Antibody Fv variants against a bacterial HEAT repeat domain-containing protein

Target, from a bacterial HEAT repeat domain-containing protein: MLFGSKEGKIASLIKKGKWEVLSKKYLNADSDTKIILARECAKANDPGVNSLLSTLLRDPDPKVQMEAVKALAVTGKDHEVAQLQWLLEHVPDNNQELKEAIEHAIGNCRGRR

Starting Fv: VH: QVQLVQSGAEVKKPGASVKVSCKASGYTFTEYYINWVRQAPGQGLEWMGEIRPKSGKTYYDEKFQGRVTMTRDTSISTAYMELSRLRSDDTAVYYCAREYPWIGIGFDYWGQGTTVTVSS VL: DIQMTQSPSFLSASVGDRVTITCRASQSIGYFLAWYQQKPEKAPKRLIYKAFFLTSGVPSRFSGSGSGTEFTLTISSLQPEDFATYYCQQEANRPLTFGQGTKLEIK

A model of the two together, with the target as the first chain:
Amino acid sequence: MLFGSKEGKIASLIKKGKWEVLSKKYLNADSDTKIILARECAKANDPGVNSLLSTLLRDPDPKVQMEAVKALAVTGKDHEVAQLQWLLEHVPDNNQELKEAIEHAIGNCRGRR
Amino acid sequence: QVQLVQSGAEVKKPGASVKVSCKASGYTFTEYYINWVRQAPGQGLEWMGEIRPKSGKTYYDEKFQGRVTMTRDTSISTAYMELSRLRSDDTAVYYCAREYPWIGIGFDYWGQGTTVTVSS
Amino acid sequence: DIQMTQSPSFLSASVGDRVTITCRASQSIGYFLAWYQQKPEKAPKRLIYKAFFLTSGVPSRFSGSGSGTEFTLTISSLQPEDFATYYCQQEANRPLTFGQGTKLEIK
Repeated sequence: MLFGSKEGKIASLIKKGKWEVLSKKYLNADSDTKIILARECAKANDPGVNSLLSTLLRDPDPKVQMEAVKALAVTGKDHEVAQLQWLLEHVPDNNQELKEAIEHAIGNCRGRR
Repeated sequence: QVQLVQSGAEVKKPGASVKVSCKASGYTFTEYYINWVRQAPGQGLEWMGEIRPKSGKTYYDEKFQGRVTMTRDTSISTAYMELSRLRSDDTAVYYCAREYPWIGIGFDYWGQGTTVTVSS
Repeated sequence: DIQMTQSPSFLSASVGDRVTITCRASQSIGYFLAWYQQKPEKAPKRLIYKAFFLTSGVPSRFSGSGSGTEFTLTISSLQPEDFATYYCQQEANRPLTFGQGTKLEIK
């Protein structure tokens, strides 16, 4: 555990269920910070992370989109399938890596409770 | 600088059709979606559908399916909404509104509105 | 379809008051909520997007909070120009849907 790190701060807030603090502080932060947020959400055993991750799917930076997709492949459930399908509609044809990651995440989310 | 200018007010009889235009300027027309929203007198806002100008792809609210057609002409940066088989409860102000694709930040620019009155 | 319900439908308040307007979604919409202000005979103007973030030029007395199914717009100290109708809109899924509106009038 990195003491005083951005990762540590985010992990602590997730554990405490401080969703509004996380949203206001990190959803409009720089791309590197949003990538860290997605990765910390992926480690959590709390369904509250999926609202944050679904919001990050709509980030304008495709690197943030990719990390949110990877995180939802781990944490997402049937509810998130529609959001992943909507992102897939907007991925440029030349980003096959992201399309494949989305399809994989959809497969993982289906039927998960 | 960004501007959406709509066609003028229309008075129609029940059973007729209306076609409202929305001319865009001050931005690249094909990079943003156009949404159509109506507002009956004294009532709230009602989303009708969207058109994606680059592809021409549309999505309509089920309430209007079969009666609405949204189109565009990219050569003159203009979107159109046509509503057929008009009824008196279609009396409303019709707005076009611009949406940046995907990211979920709402409608940043709106047309001035077009009043459509349907009366017998 | 996701239904959006605003409360109250009508609110009477004085200049300087703090007011709150609530918007409830019939199913979770995450943070995909926008707030609009509409003055008579004018098009709506976006105030807030993604539940919290002010549109450029919107005064800091406006704030948003909430997530999932329950959202609030707060005006911390009403000004004369704030008397208008306010709408929430969900952007999580098609069809995009608006709340029925809250008319804020001077007491």

The site was mostly helical. In the starting model, the light chain lay across target residues from Glu20 to Asn28 and from Ser51 to Arg58, and reached Gln83, Trp86 and Glu89. The heavy chain met the target around Arg58, Pro60, Trp86, Leu87 and His90.

All structures and outcomes here were predicted, and none was measured. Numbering is sequential along each chain. Antibody residues are marked heavy-chain or light-chain, and unmarked residues are the target's. Each round was built on and compared with the current lead, initially the starting Fv.

In round 1, the heavy-chain I103G variant was predicted to recognize the target far better, and it became the current lead. The isoleucine, in CDR-H3, had rested against Arg58 and Pro60, whereas glycine only grazed Arg58 and Trp86. Heavy-chain Trp102 lost its contacts with Leu57 and Trp86, while heavy-chain Tyr33 and Arg52 settled against His90, the arginine also hydrogen-bonding to the Glu89 backbone. Removing the branched side chain may have let the heavy chain seat more comfortably.

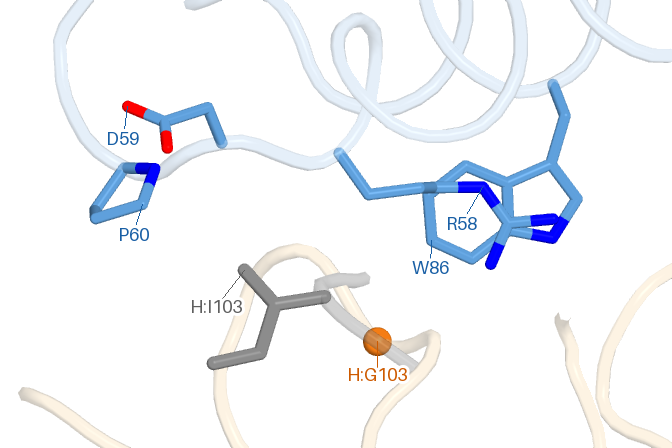
Heavy-chain I103G near Arg58, Asp59, Pro60 and Trp86, with the old side chain gray, the new one orange and target residues blue. Throughout, dashed lines are the polar contacts of just the one model drawn; the description keeps to bonds found in a majority of the models.

Round 2, light-chain F32V+F52R, was computed to give much weaker binding. Light-chain Phe32, in CDR-L1, had lain against Ser54, Thr55, Arg58 and Gln83, and light-chain Phe52, in CDR-L2, against Glu20, Ser23 and Lys24. The variant could not be placed reliably. Losing both rings plausibly cost packing, but neither change could be singled out.

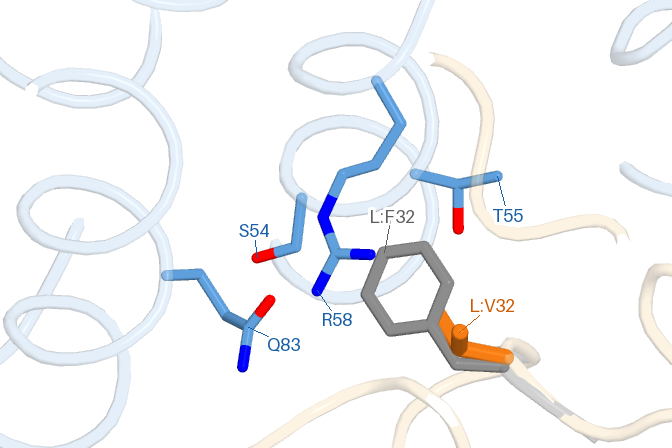
Light-chain F32V laid onto the earlier design's pose, with Ser54, Thr55, Arg58 and Gln83.

Introduced in round 3, heavy-chain G103F + light-chain Y31T was a large predicted setback for binding. No dependable pose emerged. One change put bulk back near Arg58 and Trp86, and the other removed a CDR-L1 ring that had covered Ser23, Leu27, Ser51 and Leu52. Crowding, lost packing or both could have been responsible.

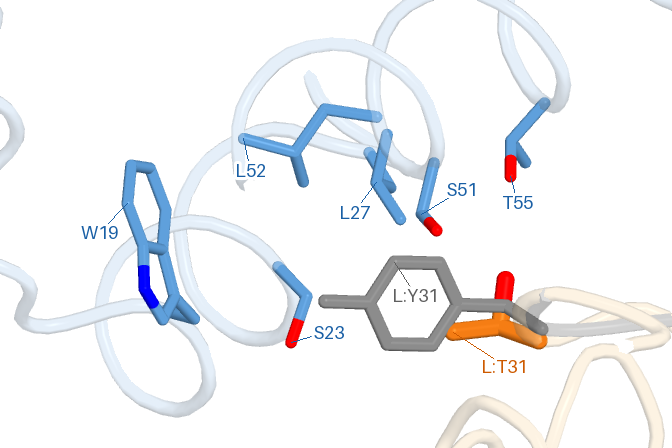
Light-chain Y31T overlaid on the earlier design's pose, near Ser23, Leu27, Ser51 and Leu52.

The round 4 variant, light-chain F53T+A92L, was expected to bind about the same and was not adopted. In CDR-L2, threonine traded the ring's contacts with Lys24, Leu27 and Asn28 for a hydrogen bond to Asn28. In CDR-L3, leucine kept the backbone hydrogen bond to Arg58 and replaced the one to Gln83 with packing. Heavy-chain contacts also shifted, including a new salt bridge from heavy-chain Lys57 to Glu89, so gains and losses may have cancelled.

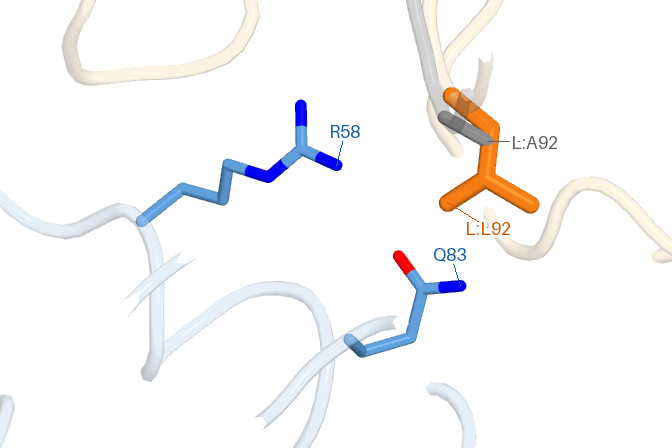
Light-chain A92L beside Arg58 and Gln83.

With light-chain Y31W in round 5, predicted binding deteriorated sharply. Tryptophan kept the tyrosine's contacts with Ser23, Ser51 and Leu52 and reached Trp19, but left Leu27. Light-chain Lys50 also lost its hydrogen bond to the Leu27 backbone. The larger ring apparently fitted this partly hydrophobic patch less well.

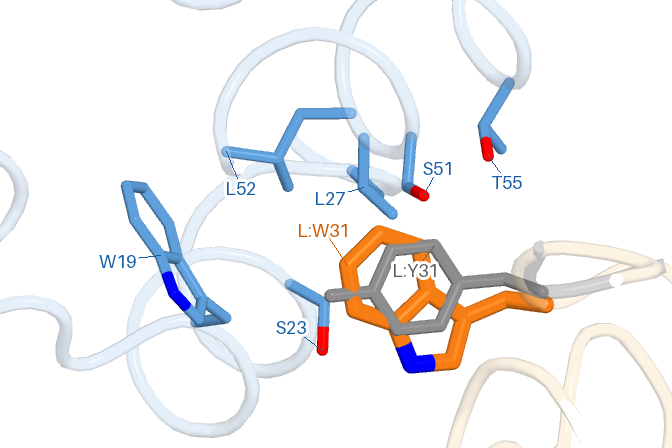
Light-chain Y31W among Trp19, Ser23, Leu27, Ser51 and Leu52.

In round 6, the light-chain F52L variant left modelled recognition intact, and the current lead stayed. Leucine still lay against Ser23 and Lys24 but no longer reached Glu20, suggesting that neither that contact nor an aromatic ring was essential here.

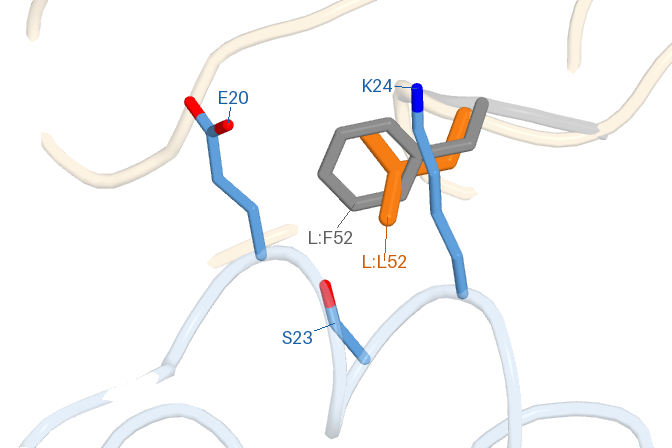
Light-chain F52L beside Glu20, Ser23 and Lys24.

Round 7, light-chain F52Y+N93R, gave essentially unaltered computed binding and was not carried forward. Tyrosine met Glu20, Ser23 and Lys24 as phenylalanine had. In CDR-L3, arginine gave up the asparagine's hydrogen bond to Gln83 and only brushed Ala82, Gln83 and Trp86, while light-chain Phe32 lost contact with Ser54. These losses seemed tolerable in this combination.

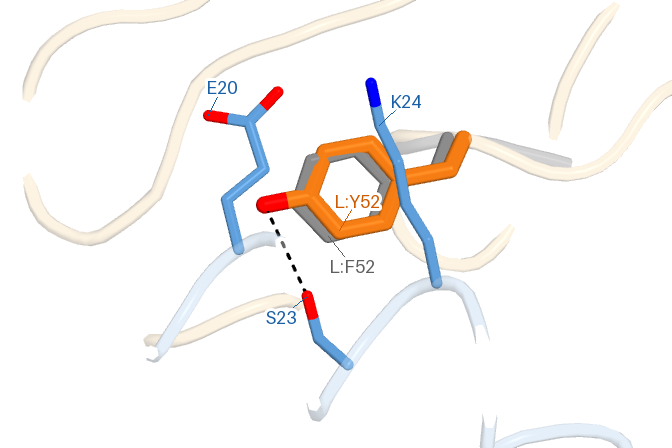
Light-chain F52Y beside Glu20, Ser23 and Lys24.

Introduced alone in round 8, light-chain Y31T was a predicted setback. Threonine hydrogen-bonded to Thr55, which apparently did not make up for the ring's spread across Ser23, Leu27, Ser51 and Leu52. The heavy chain gained contacts at Trp86 and Arg58 and lost others at Glu89 and Pro60. The drop was smaller than in round 3, suggesting that heavy-chain G103F had added to the damage there.

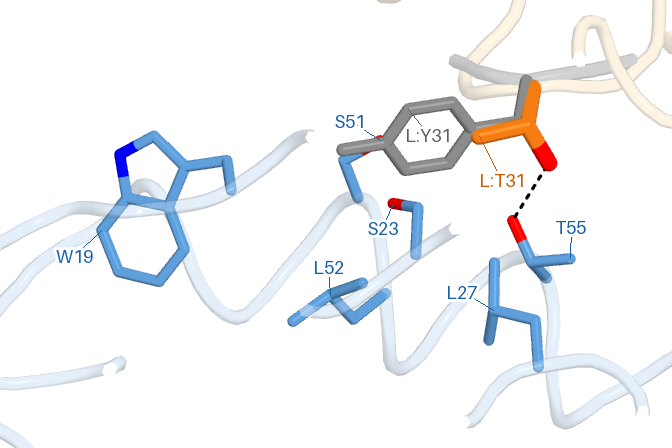
Light-chain Y31T among Ser23, Leu27, Ser51, Leu52 and Thr55.

The round 9 variant, heavy-chain P101I + light-chain F52H, was expected to bind better, and it became the current lead. Histidine stayed against Glu20 and Lys24 and hydrogen-bonded to Ser23, a plausible match for this polar patch. In CDR-H3, proline had only skimmed His90, and isoleucine skimmed Trp86 and His90. Heavy-chain Arg52 lost its bond to the Glu89 backbone. The gain could have come from the new hydrogen bond, from freeing the loop of proline, or from both.

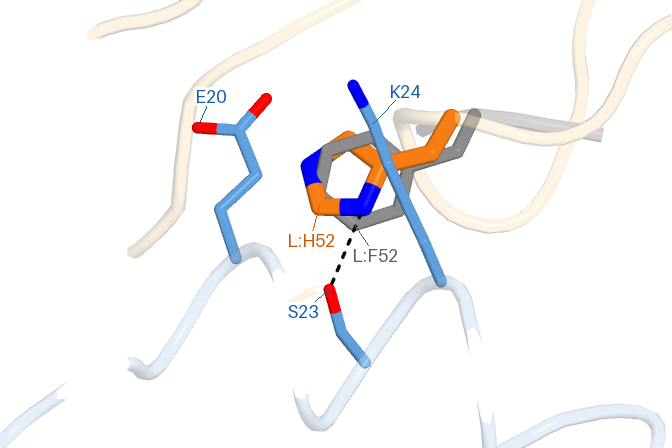
Light-chain F52H beside Glu20, Ser23 and Lys24.

With light-chain G30D in round 10, predicted binding held steady, and the change was not kept. The CDR-L1 glycine had scarcely reached Ser51, whereas aspartate rested against it and hydrogen-bonded to both Ser51 and His79. Its negative charge also sat near Glu80, and repulsion may have offset the new bonds.

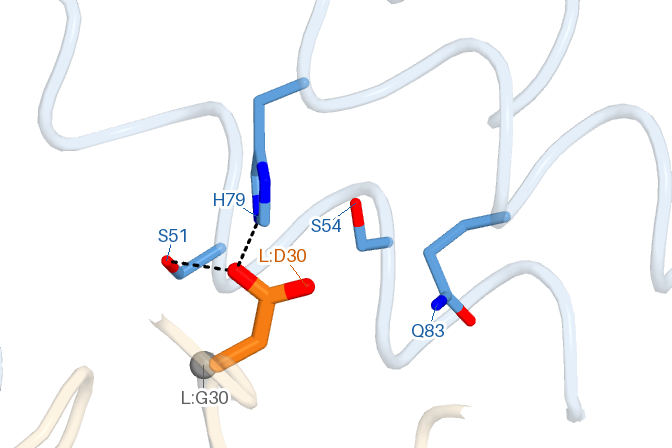
Light-chain G30D near Ser51, Ser54, His79 and Gln83.

In round 11, the light-chain F53L variant showed poorer modelled recognition. Leucine retained the ring's contacts with Lys24 and Asn28 but not Leu27. Hydrogen bonds from light-chain Lys50 to the Leu27 backbone and from light-chain Asn93 to Gln83 also disappeared. The ring probably helped seat this region, and its removal in round 4 may have been offset by threonine's hydrogen bond or by the accompanying change.

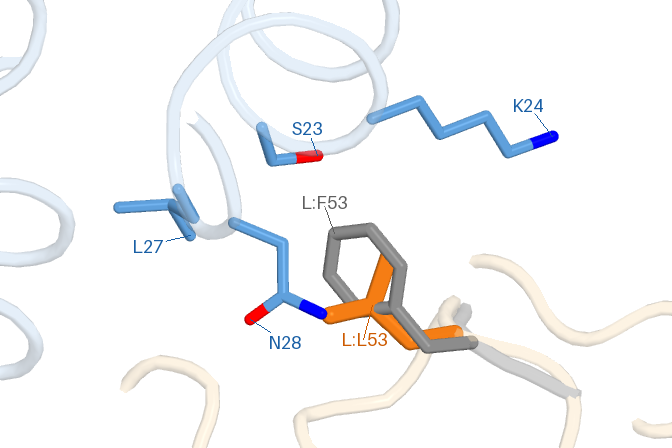
Light-chain F53L beside Ser23, Lys24, Leu27 and Asn28.

Round 12, heavy-chain I101W + light-chain F53L, was computed to give far weaker binding. The variant had no trustworthy pose. It fell further than light-chain F53L alone, suggesting that tryptophan was too bulky where isoleucine had lightly touched Trp86 and His90.

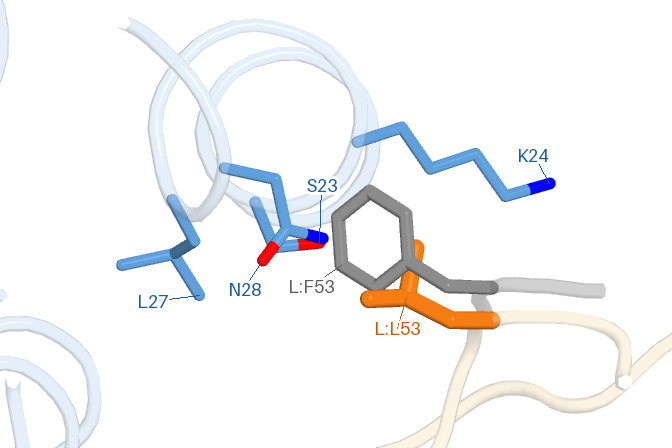
Light-chain F53L with Ser23, Lys24, Leu27 and Asn28.

Introduced in round 13, light-chain F32Y+N93S was a major predicted setback. Tyrosine preserved the packing against Ser54, Thr55, Arg58 and Gln83 and added hydrogen bonds to Arg58 and the Ser54 backbone. Serine lost the asparagine's bond to Gln83 and found no lasting partner. Also gone were the light-chain Lys50 bond to Leu27, the light-chain Arg94 salt bridge to Glu89 and the heavy-chain Trp102 contact with Leu87. Accommodating the tyrosine hydroxyl may have disturbed the wider interface, though neither change was tested alone.

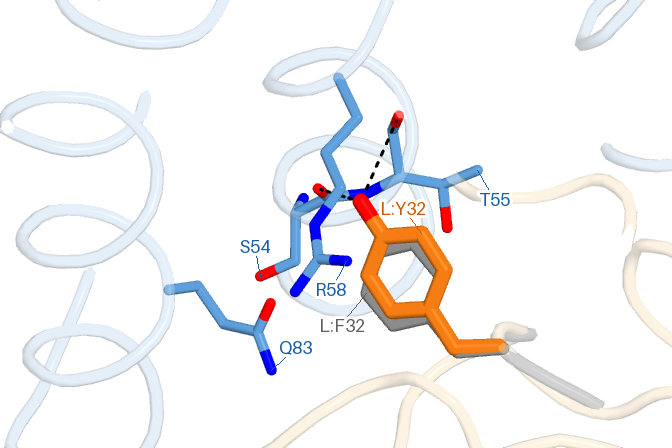
Light-chain F32Y among Ser54, Thr55, Arg58 and Gln83.

The round 14 variant, light-chain F32E, was expected to bind much worse. No reliable pose was found. Glutamate might in principle have paired with Arg58, but the surface formed with Ser54, Thr55 and Gln83 seemed to need phenylalanine's broad, nonpolar face.

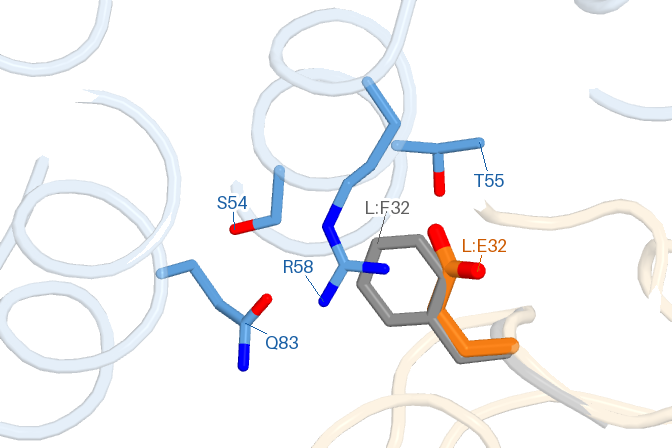
Light-chain F32E laid onto the earlier design's pose, with Ser54, Thr55, Arg58 and Gln83.

With heavy-chain G104S in round 15, predicted binding improved, and the variant became the current lead. The CDR-H3 glycine had made only glancing contact with Arg58, whereas serine sat against it. The small side chain may have filled a gap or steadied the loop.

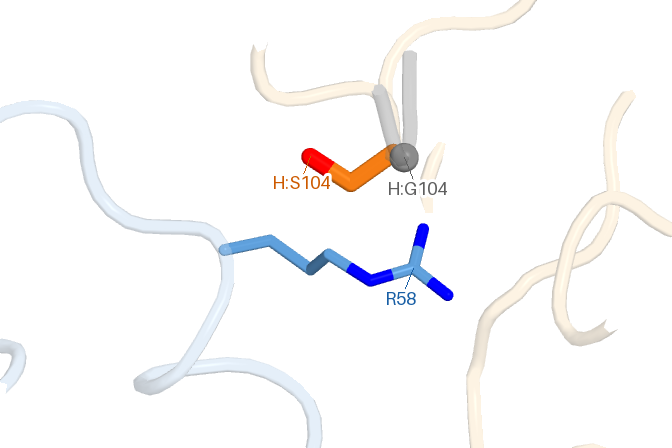
Heavy-chain G104S beside Arg58.

In round 16, the light-chain Y31N+F53N variant showed far poorer modelled recognition. Light-chain Asn31 only brushed the patch that tyrosine had covered, and light-chain Asn53 replaced packing on Lys24, Leu27 and Asn28 with a hydrogen bond to Asn28. Light-chain Asn93 lost its bond to Gln83. New light-chain contacts with Glu20 and Ser23 apparently could not compensate for removing both rings around Leu27.

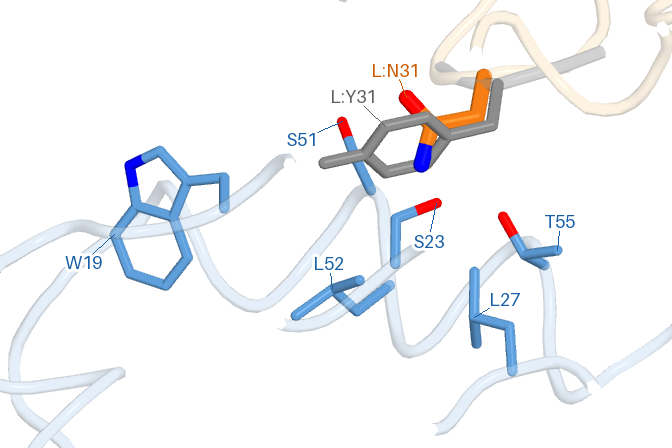
Light-chain Y31N among Ser23, Leu27, Ser51, Leu52 and Thr55.

Round 17, heavy-chain I101Q, left computed binding about the same and was not adopted. Like isoleucine, glutamine only grazed Trp86 and His90, while heavy-chain Lys57 gained a salt bridge to Glu89. The position did not appear to need a hydrophobic side chain.

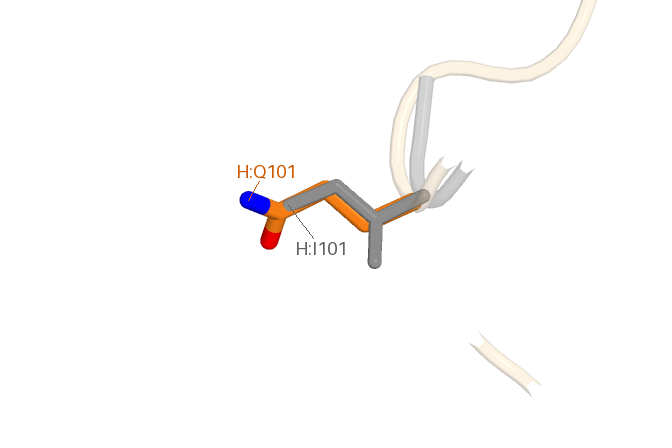
Heavy-chain I101Q, with no target residue close enough to be drawn.

The best design was the round 15 variant, carrying heavy-chain P101I+I103G+G104S and light-chain F52H. It was predicted to bind far better than the starting Fv, with a confidently modelled interface.

Final Fv: VH: QVQLVQSGAEVKKPGASVKVSCKASGYTFTEYYINWVRQAPGQGLEWMGEIRPKSGKTYYDEKFQGRVTMTRDTSISTAYMELSRLRSDDTAVYYCAREYIWGSIGFDYWGQGTTVTVSS VL: DIQMTQSPSFLSASVGDRVTITCRASQSIGYFLAWYQQKPEKAPKRLIYKAHFLTSGVPSRFSGSGSGTEFTLTISSLQPEDFATYYCQQEANRPLTFGQGTKLEIK

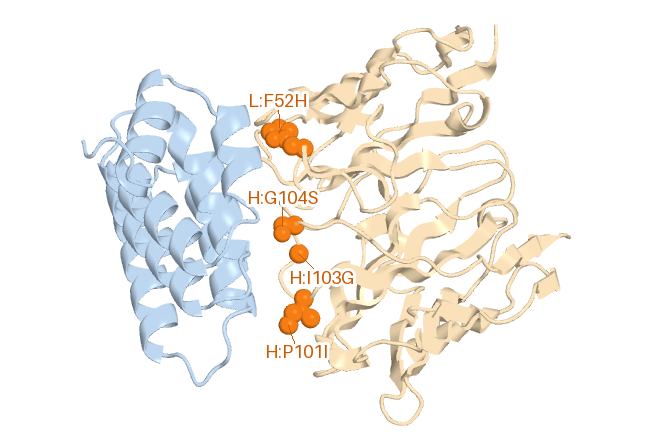
The whole final complex, with the target pale blue, the binder pale orange and side chains that differ from the start as orange spheres.

Against this target, the predictions favored an interface carried by light-chain aromatics: light-chain Tyr31 and Phe53 around Leu27, and light-chain Phe32 against Ser54, Thr55, Arg58 and Gln83. Polar support came from light-chain Tyr49 and Lys50 at Asn28, the CDR-L3 backbone at Arg58 and Gln83, and light-chain Asn93 at Gln83. Heavy-chain Trp102 spanned Pro60, Gln65, Trp86, Leu87 and His90, heavy-chain Tyr33 held His90, and heavy-chain Arg52 and light-chain Arg94 paired with Glu89, though these four were never varied.

Near Arg58, the predictions favored small residues, glycine at heavy-chain 103 and serine at heavy-chain 104. Light-chain 52 accepted phenylalanine, leucine, tyrosine or histidine, and heavy-chain 101 accepted isoleucine or glutamine. The predictions argued against bulk at heavy-chain 103, tryptophan at heavy-chain 101, shrinking or enlarging light-chain Tyr31, replacing light-chain Phe32, and leucine at light-chain 53. An added hydrogen bond was generally a poor substitute for a well-fitted ring.